Biochemist: How does a binder grip a surface made largely of glycine, alanine and serine, with no charged side chains and only scattered hydrophobic ones? That is the problem at this site on an Ig-like domain-containing protein from Actinomycetes.

The target sequence: MIRRRRGVAAALALAGILGVAAMEPTPTEAAWVGAEVGTSSSLQAGTVAPVTQMTCTAGLLQPVTFSWTAPAGGLTRTSYRWTVTGGLTGSGTLAAGATSVSLNTGILGLGAGTFSLFAVGPGGWEAVAKTGSLSFATVVLDVLSTCSVP

The starting design, a 91-residue minibinder: QDPGQEPIDLPDLIVEITPELLVLRVKKSEMHKLPAHLILSHKEDGVDATALGRVVGSRKDSDDHYLVDIRIDDSNDNFFPIMLRRFERAQ

Folding the sequences together gives this model.
């Protein structure tokens, strides 16, 4: 069993109904129907390619910045999602073309945690995470950040 | 070498479709590209039909094709209606 979210349905459902939409940019009925009638794709089967190469930087008075190589192959990536768990908590979404994210105490506070980065593909389904660790602590009057990626 | 890293275009026929099961006819040469757990993705008229599936069995259909049984573990609301329509058009 994999997971998760049925998500896209709320955003994309539709035979012209309603509901147009709750999801964020609901196309107008006319434009949608007319423009797309002739363009069906084949059914594709595959997986979302995971991030496999990631590094990080940190230091005195520095944010933690995770940087990665964009995964190649697999089904088309639509975004990234990241989380931090443990003694720090946070999450966010990044554009499909992103290759870095910077995290600081304004976002996360002080403490230590695990950063997880998920490539996201069709239907909102995710690849396995690439993980790293990070911390923020005070040294005298300054914030010291650390990170590592195994 | 990783299954799923090279997506398969599956223009071949849907042989059976229910809300929980999809049976596809897949070329023998493409079988090595199927991971055990996979995303199924299709866009029709700008509408995404997506599902999460597991390959639960396969059997030879001819010298060049297999029938592959895929259990649908989750899907968006568009997946079954669109796959059913594709199935009906191919009949």
């Amino acid at each position: 069993m994999i997971r998760r979210r049925r998500g896209v349905a709320a955003a994309l459902a539709l035979a012209g109904i309603l509901g147009v939409a709750a999801m964020e940019p609901t196309p107008t009925e006319a434009a949608w129907v007319g423009a797309e009638v002739g363009t069906s794709s084949s059914l594709q089967a595959g997986t979302v390619a995971p991030v496999t190469q990631m590094t990080c930087t940190a230091g005195l008075l520095q944010p933690v910045t995770f940087s990665w190589t964009a995964p190649a192959g697999g089904l088309t990536r639509t975004s990234y999602r990241w989380t931090v768990t443990g003694g720090l908590t946070g999450s966010g979404t990044l554009a499909a073309g992103a290759t870095s994210v910077s995290l600081n105490t304004g976002i996360l506070g002080l403490g230590a945690g695990t950063f997880s980065l998920f490539a996201v593909g069709p239907g909102g389904w995710e690849a396995v995470a690439k993980t790293g660790s990070l911390s923020f602590a005070t040294v005298v009057l300054d914030v010291l950040s650390t990170c590592s990626v195994p | 070498q990783d299954p799923g890293q090279e997506p398969i275009d599956l223009p071949d026929l849907i042989v059976e479709i229910t809300p929980e099961l999809l049976v596809l006819r897949v070329k023998k040469s493409e079988m090595h590209k199927l991971p055990a757990h996979l995303i199924l993705s299709h866009k029709e008229d700008g509408v995404d039909a997506t599902a999460l599936g597991r390959v639960v069995g396969s059997r030879k259909d001819s010298d060049d094709h297999y029938l592959v049984d895929i259990r649908i573990d989750d899907s968006n609301d568009n997946f079954f209606p669109i796959m059913l329509r594709r199935f009906e058009r191919a009949q």

Structural biologist: Small residues leave backbone available for hydrogen bonds. The binder's N-terminal loop and third strand run along target residues 43 to 47, while its side chains reach target Leu75, Pro122 and Trp125. Every structure and outcome here is a model's prediction, with nothing measured at the bench. Each variant is compared with the parent, the best design so far.

Biochemist: Is it an upgrade to give the binder alanine in place of Gln5, isoleucine in place of Ser41 and leucine in place of Arg86?

Structural biologist: No, a large predicted downgrade. In the parent, loop residue Gln5 and strand residue Ser41 bond backbone to backbone with target Gly74 and Gln44, respectively; helical Arg86 only grazes the target. The variant has no reliable placement, so the cause is unclear.

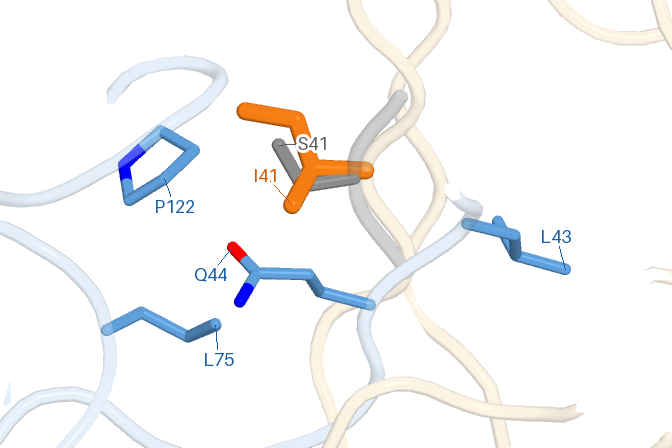
Isoleucine in place of Ser41 near target Gln44 and Pro122, with the old side chain gray, the new orange and target residues blue. Only one of the repeated predictions is pictured each time, with dashes for its possible hydrogen bonds; the discussion ignores those that don't recur across predictions.

Biochemist: Do valine in place of Leu38 and alanine in place of Gly46 strengthen the binder's hold?

Structural biologist: No, predicted binding stays roughly where it was, and the parent stays. Val38, in the third strand, settles against target Ala45 and Gly46, which leucine only brushed. However, binder Leu40 leaves target Leu43, perhaps cancelling the gain. Binder position 46 makes no lasting contact either way.

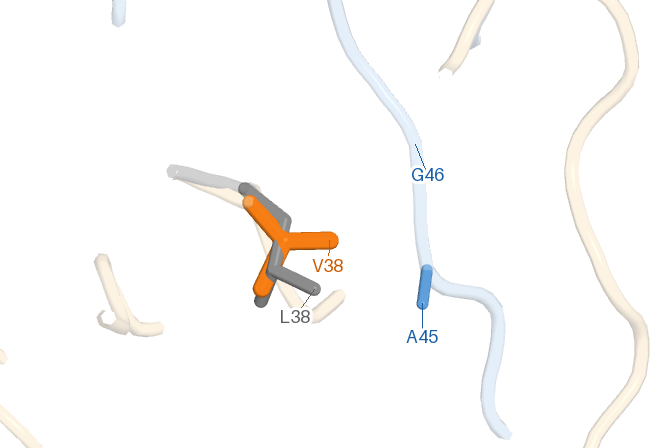
Valine in place of Leu38, beside target Ala45 and Gly46.

Biochemist: Tell me plainly: do phenylalanine in place of Gln5, tryptophan in place of Ile39 and glutamate in place of Asp74 help or harm?

Structural biologist: They harm predicted binding severely, leaving no dependable pose. The parent's Ile39 pairs with the backbone of target Gly46 and lies against target Leu75 and Trp125; binder Asp74, in the fifth strand, also meets that tryptophan. Larger side chains may crowd this patch, though none is tested alone.

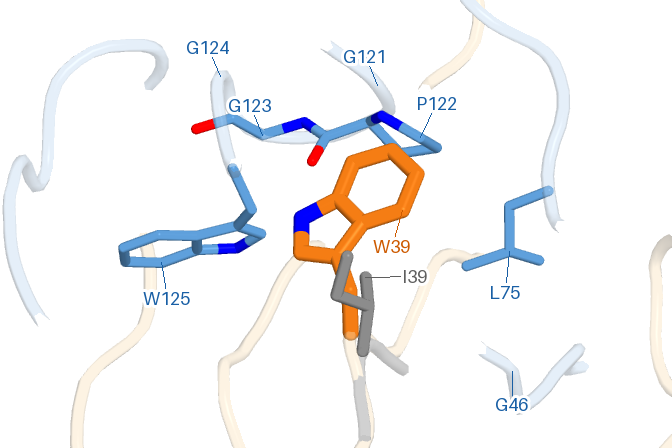
Tryptophan in place of Ile39, near target Leu75, Pro122 and Trp125.

Biochemist: Are threonine in place of Ser41 and asparagine in place of Thr50 an upgrade?

Structural biologist: Yes, a predicted upgrade, and this becomes the parent. Thr41 keeps serine's backbone bond and its contact with target Pro122, and adds packing against target Gln44, plausibly through its extra methyl. Asn50, in the fourth strand, retains target Pro122 and Gly123 and now reaches Trp125. Either could be responsible.

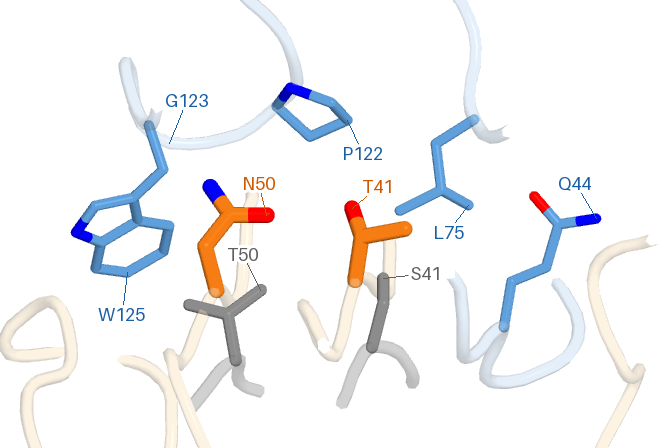
Threonine in place of Ser41 and asparagine in place of Thr50, near target Gln44, Pro122 and Trp125.

Biochemist: Do valine in place of Leu40, isoleucine in place of Thr41 and proline in place of Asp45 strengthen binding?

Structural biologist: No, predicted binding gets weaker. Val40 trades target Ala45 for Leu43, which binder His42 stops touching, and Pro45 drops a faint loop contact with target Thr39. Ile41 keeps threonine's contacts but lacks its hydroxyl. New hydrogen bonds elsewhere do not rescue the variant.

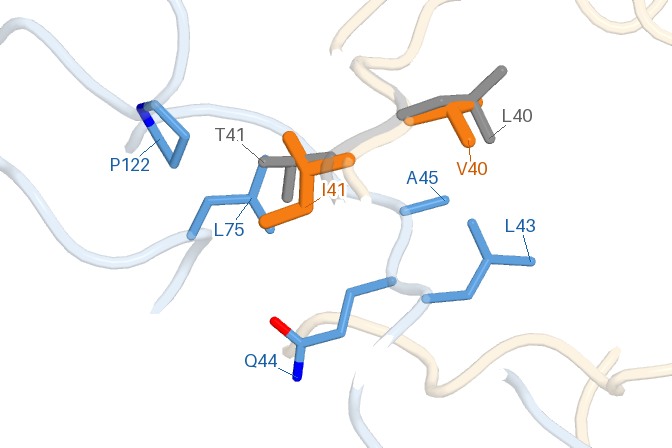
Isoleucine in place of Thr41 and valine in place of Leu40, near target Leu43, Gln44 and Ala45.

Biochemist: Do leucine in place of Ile39 and serine in place of His42 help or harm?

Structural biologist: They do great harm in the prediction, and no trustworthy pose remains. The parent's His42 hydrogen-bonds to the backbone of target Ser41 and rests on target Leu43, probably too far a reach for serine. Leucine stays hydrophobic but lacks isoleucine's strand-favoring β-branch. Either loss could matter.

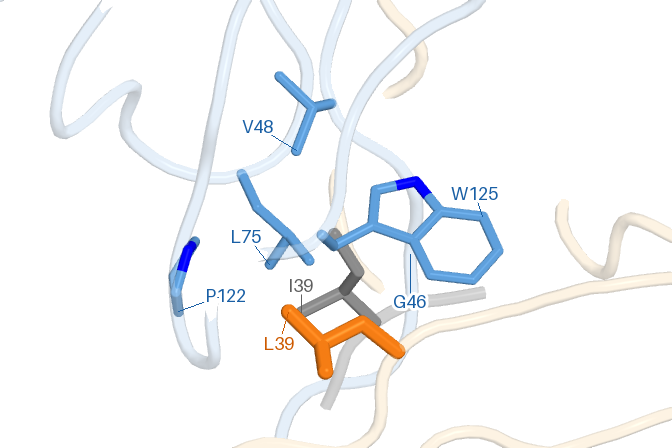
Leucine in place of Ile39, near target Gly46, Leu75 and Trp125.

Biochemist: In the binder's second helix, are proline in place of Met83, lysine in place of Arg86 and methionine in place of Arg89 an upgrade?

Structural biologist: No, a steep predicted downgrade. Methionine's contact with target Leu43 disappears, as does Arg86's glancing touch; position 89 stays off the interface. Proline has no backbone NH and may disrupt the helix. The binder shifts, and its Asn50 loses target Trp125.

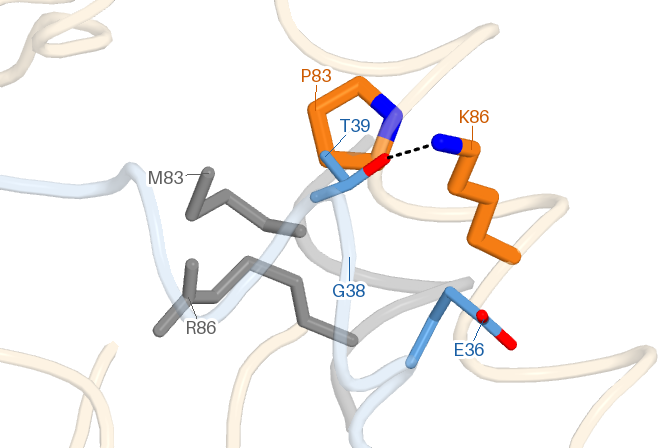
Lysine in place of Arg86 and proline in place of Met83, with target Glu36, Gly38 and Thr39.

Biochemist: Do histidine in place of Gly4, valine in place of Ile8 and histidine in place of Leu38 strengthen the hold?

Structural biologist: Yes, they strengthen predicted binding, and all carry forward. In the parent, Gly4 only skims the target. His4 hydrogen-bonds to target Thr47, pairs with the backbone of Ala72, and lies against Ala49, Pro50, Gly73 and Gly74. A flat, polar ring seems suited to these small loop residues. Binder Val8 keeps the backbone bond to target Ala45, while His38 settles onto target Ala45 and Gly46. His4 gains most visibly, but its share is not isolated.

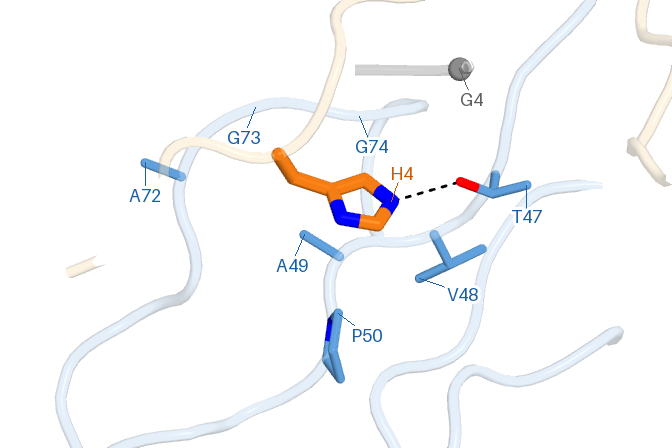
Histidine in place of Gly4, among target Thr47, Ala49, Ala72 and Gly74.

Biochemist: Do methionine in place of Asp45, glutamate in place of Leu52 and phenylalanine in place of Leu67 help or harm?

Structural biologist: They harm predicted binding badly. Met45 loses the backbone bond that this parent makes to target Thr39, and the binder's bonds to target Ser41 go too. Glu52, in the fourth strand, still meets target Trp125, but a carboxylate probably suits that ring less than leucine does. Position 67 makes no stable contact.

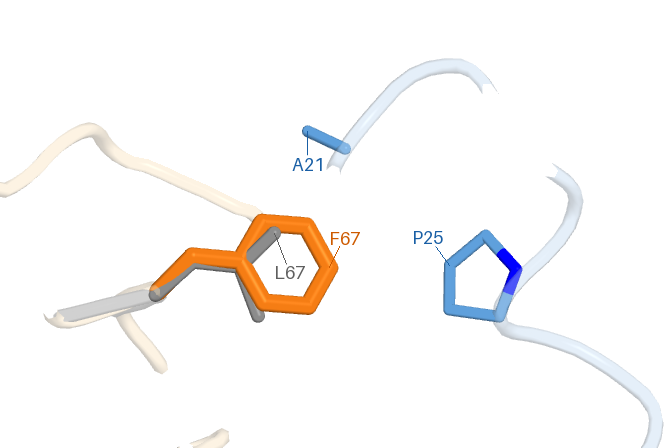
Phenylalanine in place of Leu67, with target Ala21 and Pro25.

Biochemist: Are glutamine in place of His4, asparagine in place of Leu10 and methionine in place of Asp45 an upgrade?

Structural biologist: No, a major predicted downgrade, without a credible pose. The histidine ring is gone, and polar asparagine replaces a loop leucine that covers target Leu43 and Ala45. Both are plausible costs, as is disturbing the backbone bond at binder position 45.

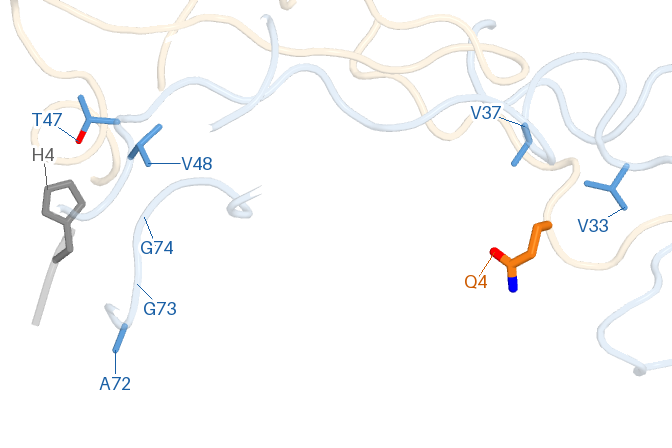
Glutamine in place of His4, near target Thr47, Ala72 and Gly74.

Biochemist: Do alanine in place of Gln5, threonine in place of Leu13 and threonine in place of Asn50 strengthen binding?

Structural biologist: No, predicted binding gets much weaker. Ala5 preserves the backbone bond to target Gly74, and loop position 13 remains outside the interface. Thr50 loses target Trp125, consistent with asparagine reaching it better, and binder His38 slips off target Gly46. Those losses may not explain the whole drop.

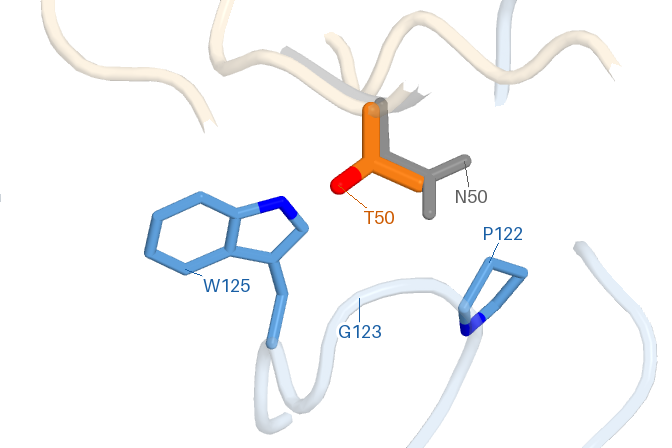
Threonine in place of Asn50, beside target Pro122, Gly123 and Trp125.

Biochemist: Do aspartate in place of Glu20 and isoleucine in place of Val26 help or harm?

Structural biologist: They help predicted binding, giving a new parent. Neither loop position 20 nor strand position 26 touches the target consistently, before or after. The pose shifts, but the contacts do not explain the gain.

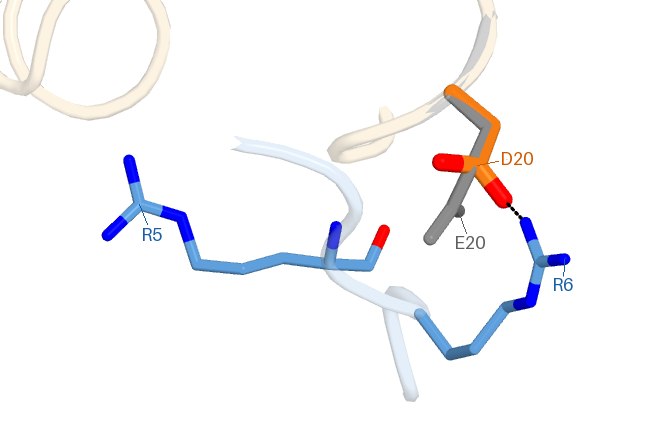
Aspartate in place of Glu20, with target Arg5 and Arg6.

Biochemist: Are lysine in place of Ile39, glycine in place of Ala51 and methionine in place of Asp73 an upgrade?

Structural biologist: No, a severe predicted downgrade, with no convincing placement. Lysine would bring charge to the hydrophobic patch of target Leu75 and Trp125. Binder Ala51 only brushes that tryptophan, though glycine could loosen its strand, and Asp73 has no steady partner on the target.

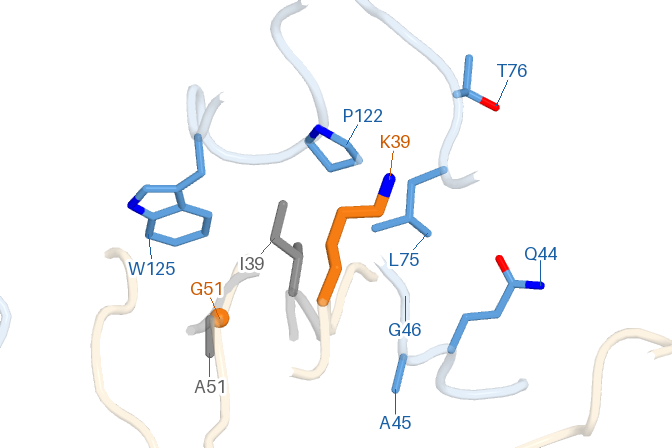
Lysine in place of Ile39 and glycine in place of Ala51, near target Leu75 and Trp125.

Biochemist: Do asparagine in place of Glu16, phenylalanine in place of Pro35 and tyrosine in place of Phe87 strengthen the hold?

Structural biologist: No, predicted binding gets far weaker. Pro35 rests on target Thr47 and phenylalanine does not, perhaps because proline shapes that binder loop. Binder Pro7, His38 and Leu40 also lose contacts. Positions 16 and 87, in a strand and a helix, stay off the interface.

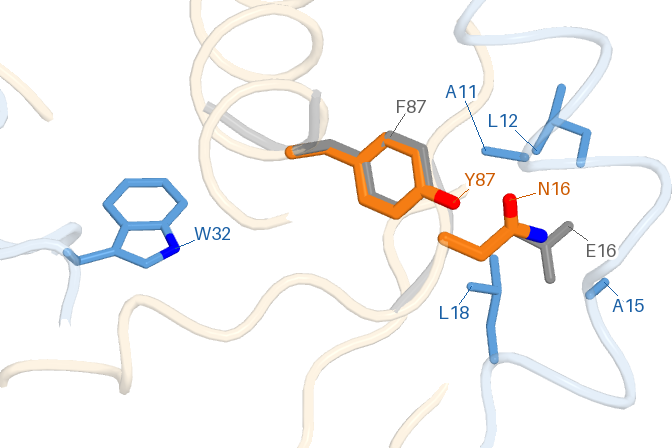
Tyrosine in place of Phe87 and asparagine in place of Glu16, with target Leu12, Leu18 and Trp32.

Biochemist: Do phenylalanine in place of His37 and glutamate in place of Asp73 help or harm?

Structural biologist: They harm predicted binding. Either ring at strand position 37 just grazes target Thr47, and position 73 still makes no lasting contact. The pose moves, but the contacts offer no explanation.

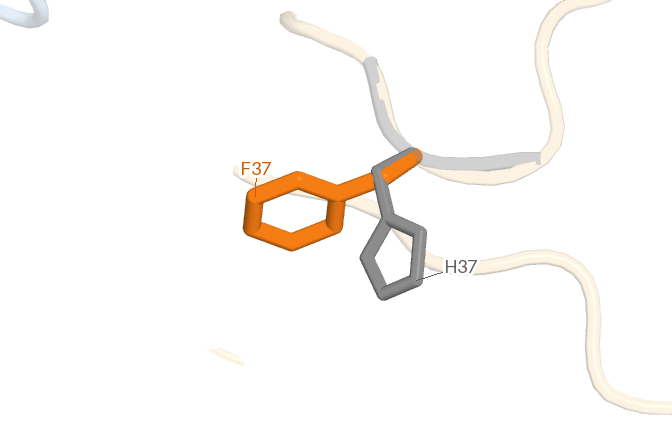
Phenylalanine in place of His37, with no target residue close enough to draw.

Biochemist: Are leucine in place of Ile17, valine in place of Thr41 and threonine in place of Leu52 an upgrade?

Structural biologist: No, a large predicted downgrade. Val41 keeps the backbone bond and adds packing on target Gln44 and Leu75, and Thr52 still meets target Trp125. Yet binder Asn50 loses target Pro122 and Gly123. Strand position 17 stays clear of the target. Losing the hydroxyl at 41 or shortening 52 may unsettle the sheet.

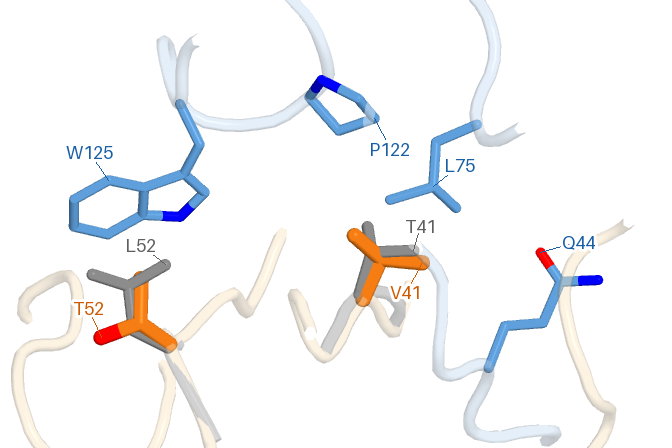
Valine in place of Thr41 and threonine in place of Leu52, near target Gln44, Pro122 and Trp125.

Biochemist: Do tyrosine in place of Gln5 and leucine in place of His42 strengthen binding?

Structural biologist: No, predicted binding falls sharply. Tyr5 loses the backbone bond to target Gly74. Leu42 still rests on target Leu43, but its hydrocarbon side chain cannot replace histidine's hydrogen bond to the backbone of target Ser41.

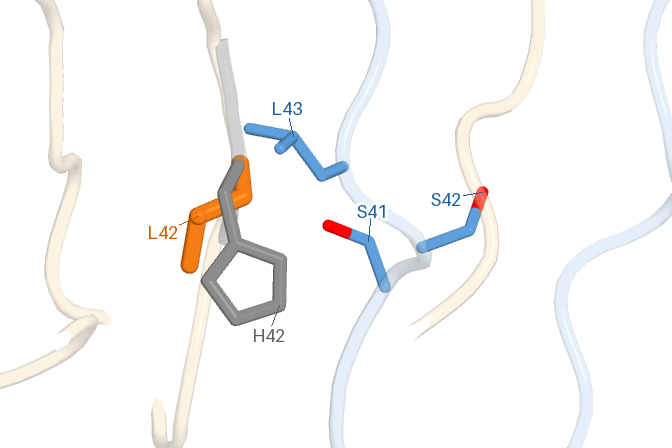
Leucine in place of His42, beside target Ser41, Ser42 and Leu43.

Biochemist: Which design comes out best?

Structural biologist: The parent carrying His4, Val8, Asp20, Ile26, His38, Thr41 and Asn50. It is predicted to bind far better than the starting design, with a confidently modelled interface.

Its sequence: QDPHQEPVDLPDLIVEITPDLLVLRIKKSEMHKLPAHHILTHKEDGVDANALGRVVGSRKDSDDHYLVDIRIDDSNDNFFPIMLRRFERAQ

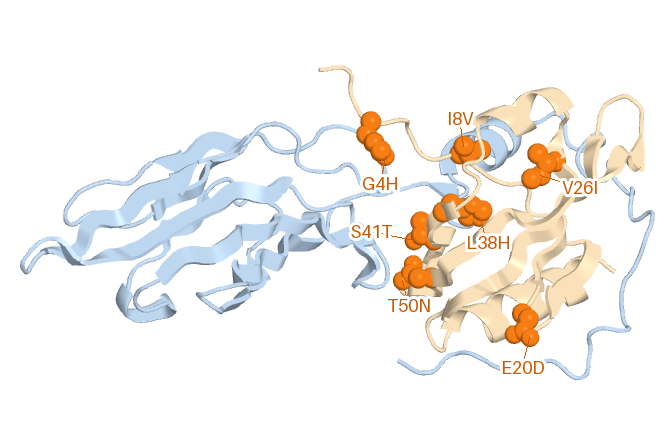
The final complex, with the target pale blue, the binder pale orange and side chains that differ from the start as orange spheres.

Biochemist: So what does this target want from a binder?

Structural biologist: The predictions favor backbone pairing along target Leu43 to Gly46, supplied by binder Val8, Leu10, Ile39 and Thr41, with His4 and Gln5 fastening the target loop at Ala72 to Gly74. They favor hydrophobic side chains at binder positions 10, 40 and 83 around target Leu43, and Ile39 and Leu52 against target Trp125. Elsewhere they prefer side chains that both pack and offer polar groups: histidine at 4, 38 and 42, threonine at 41 and asparagine at 50.

They disfavor replacing binder Gln5, Pro35, Ile39 or His42, losing the hydroxyl at 41, putting new charge at 39 or 52, or placing proline in the second helix. Because the substitutions come in groups, each of these preferences remains an inference.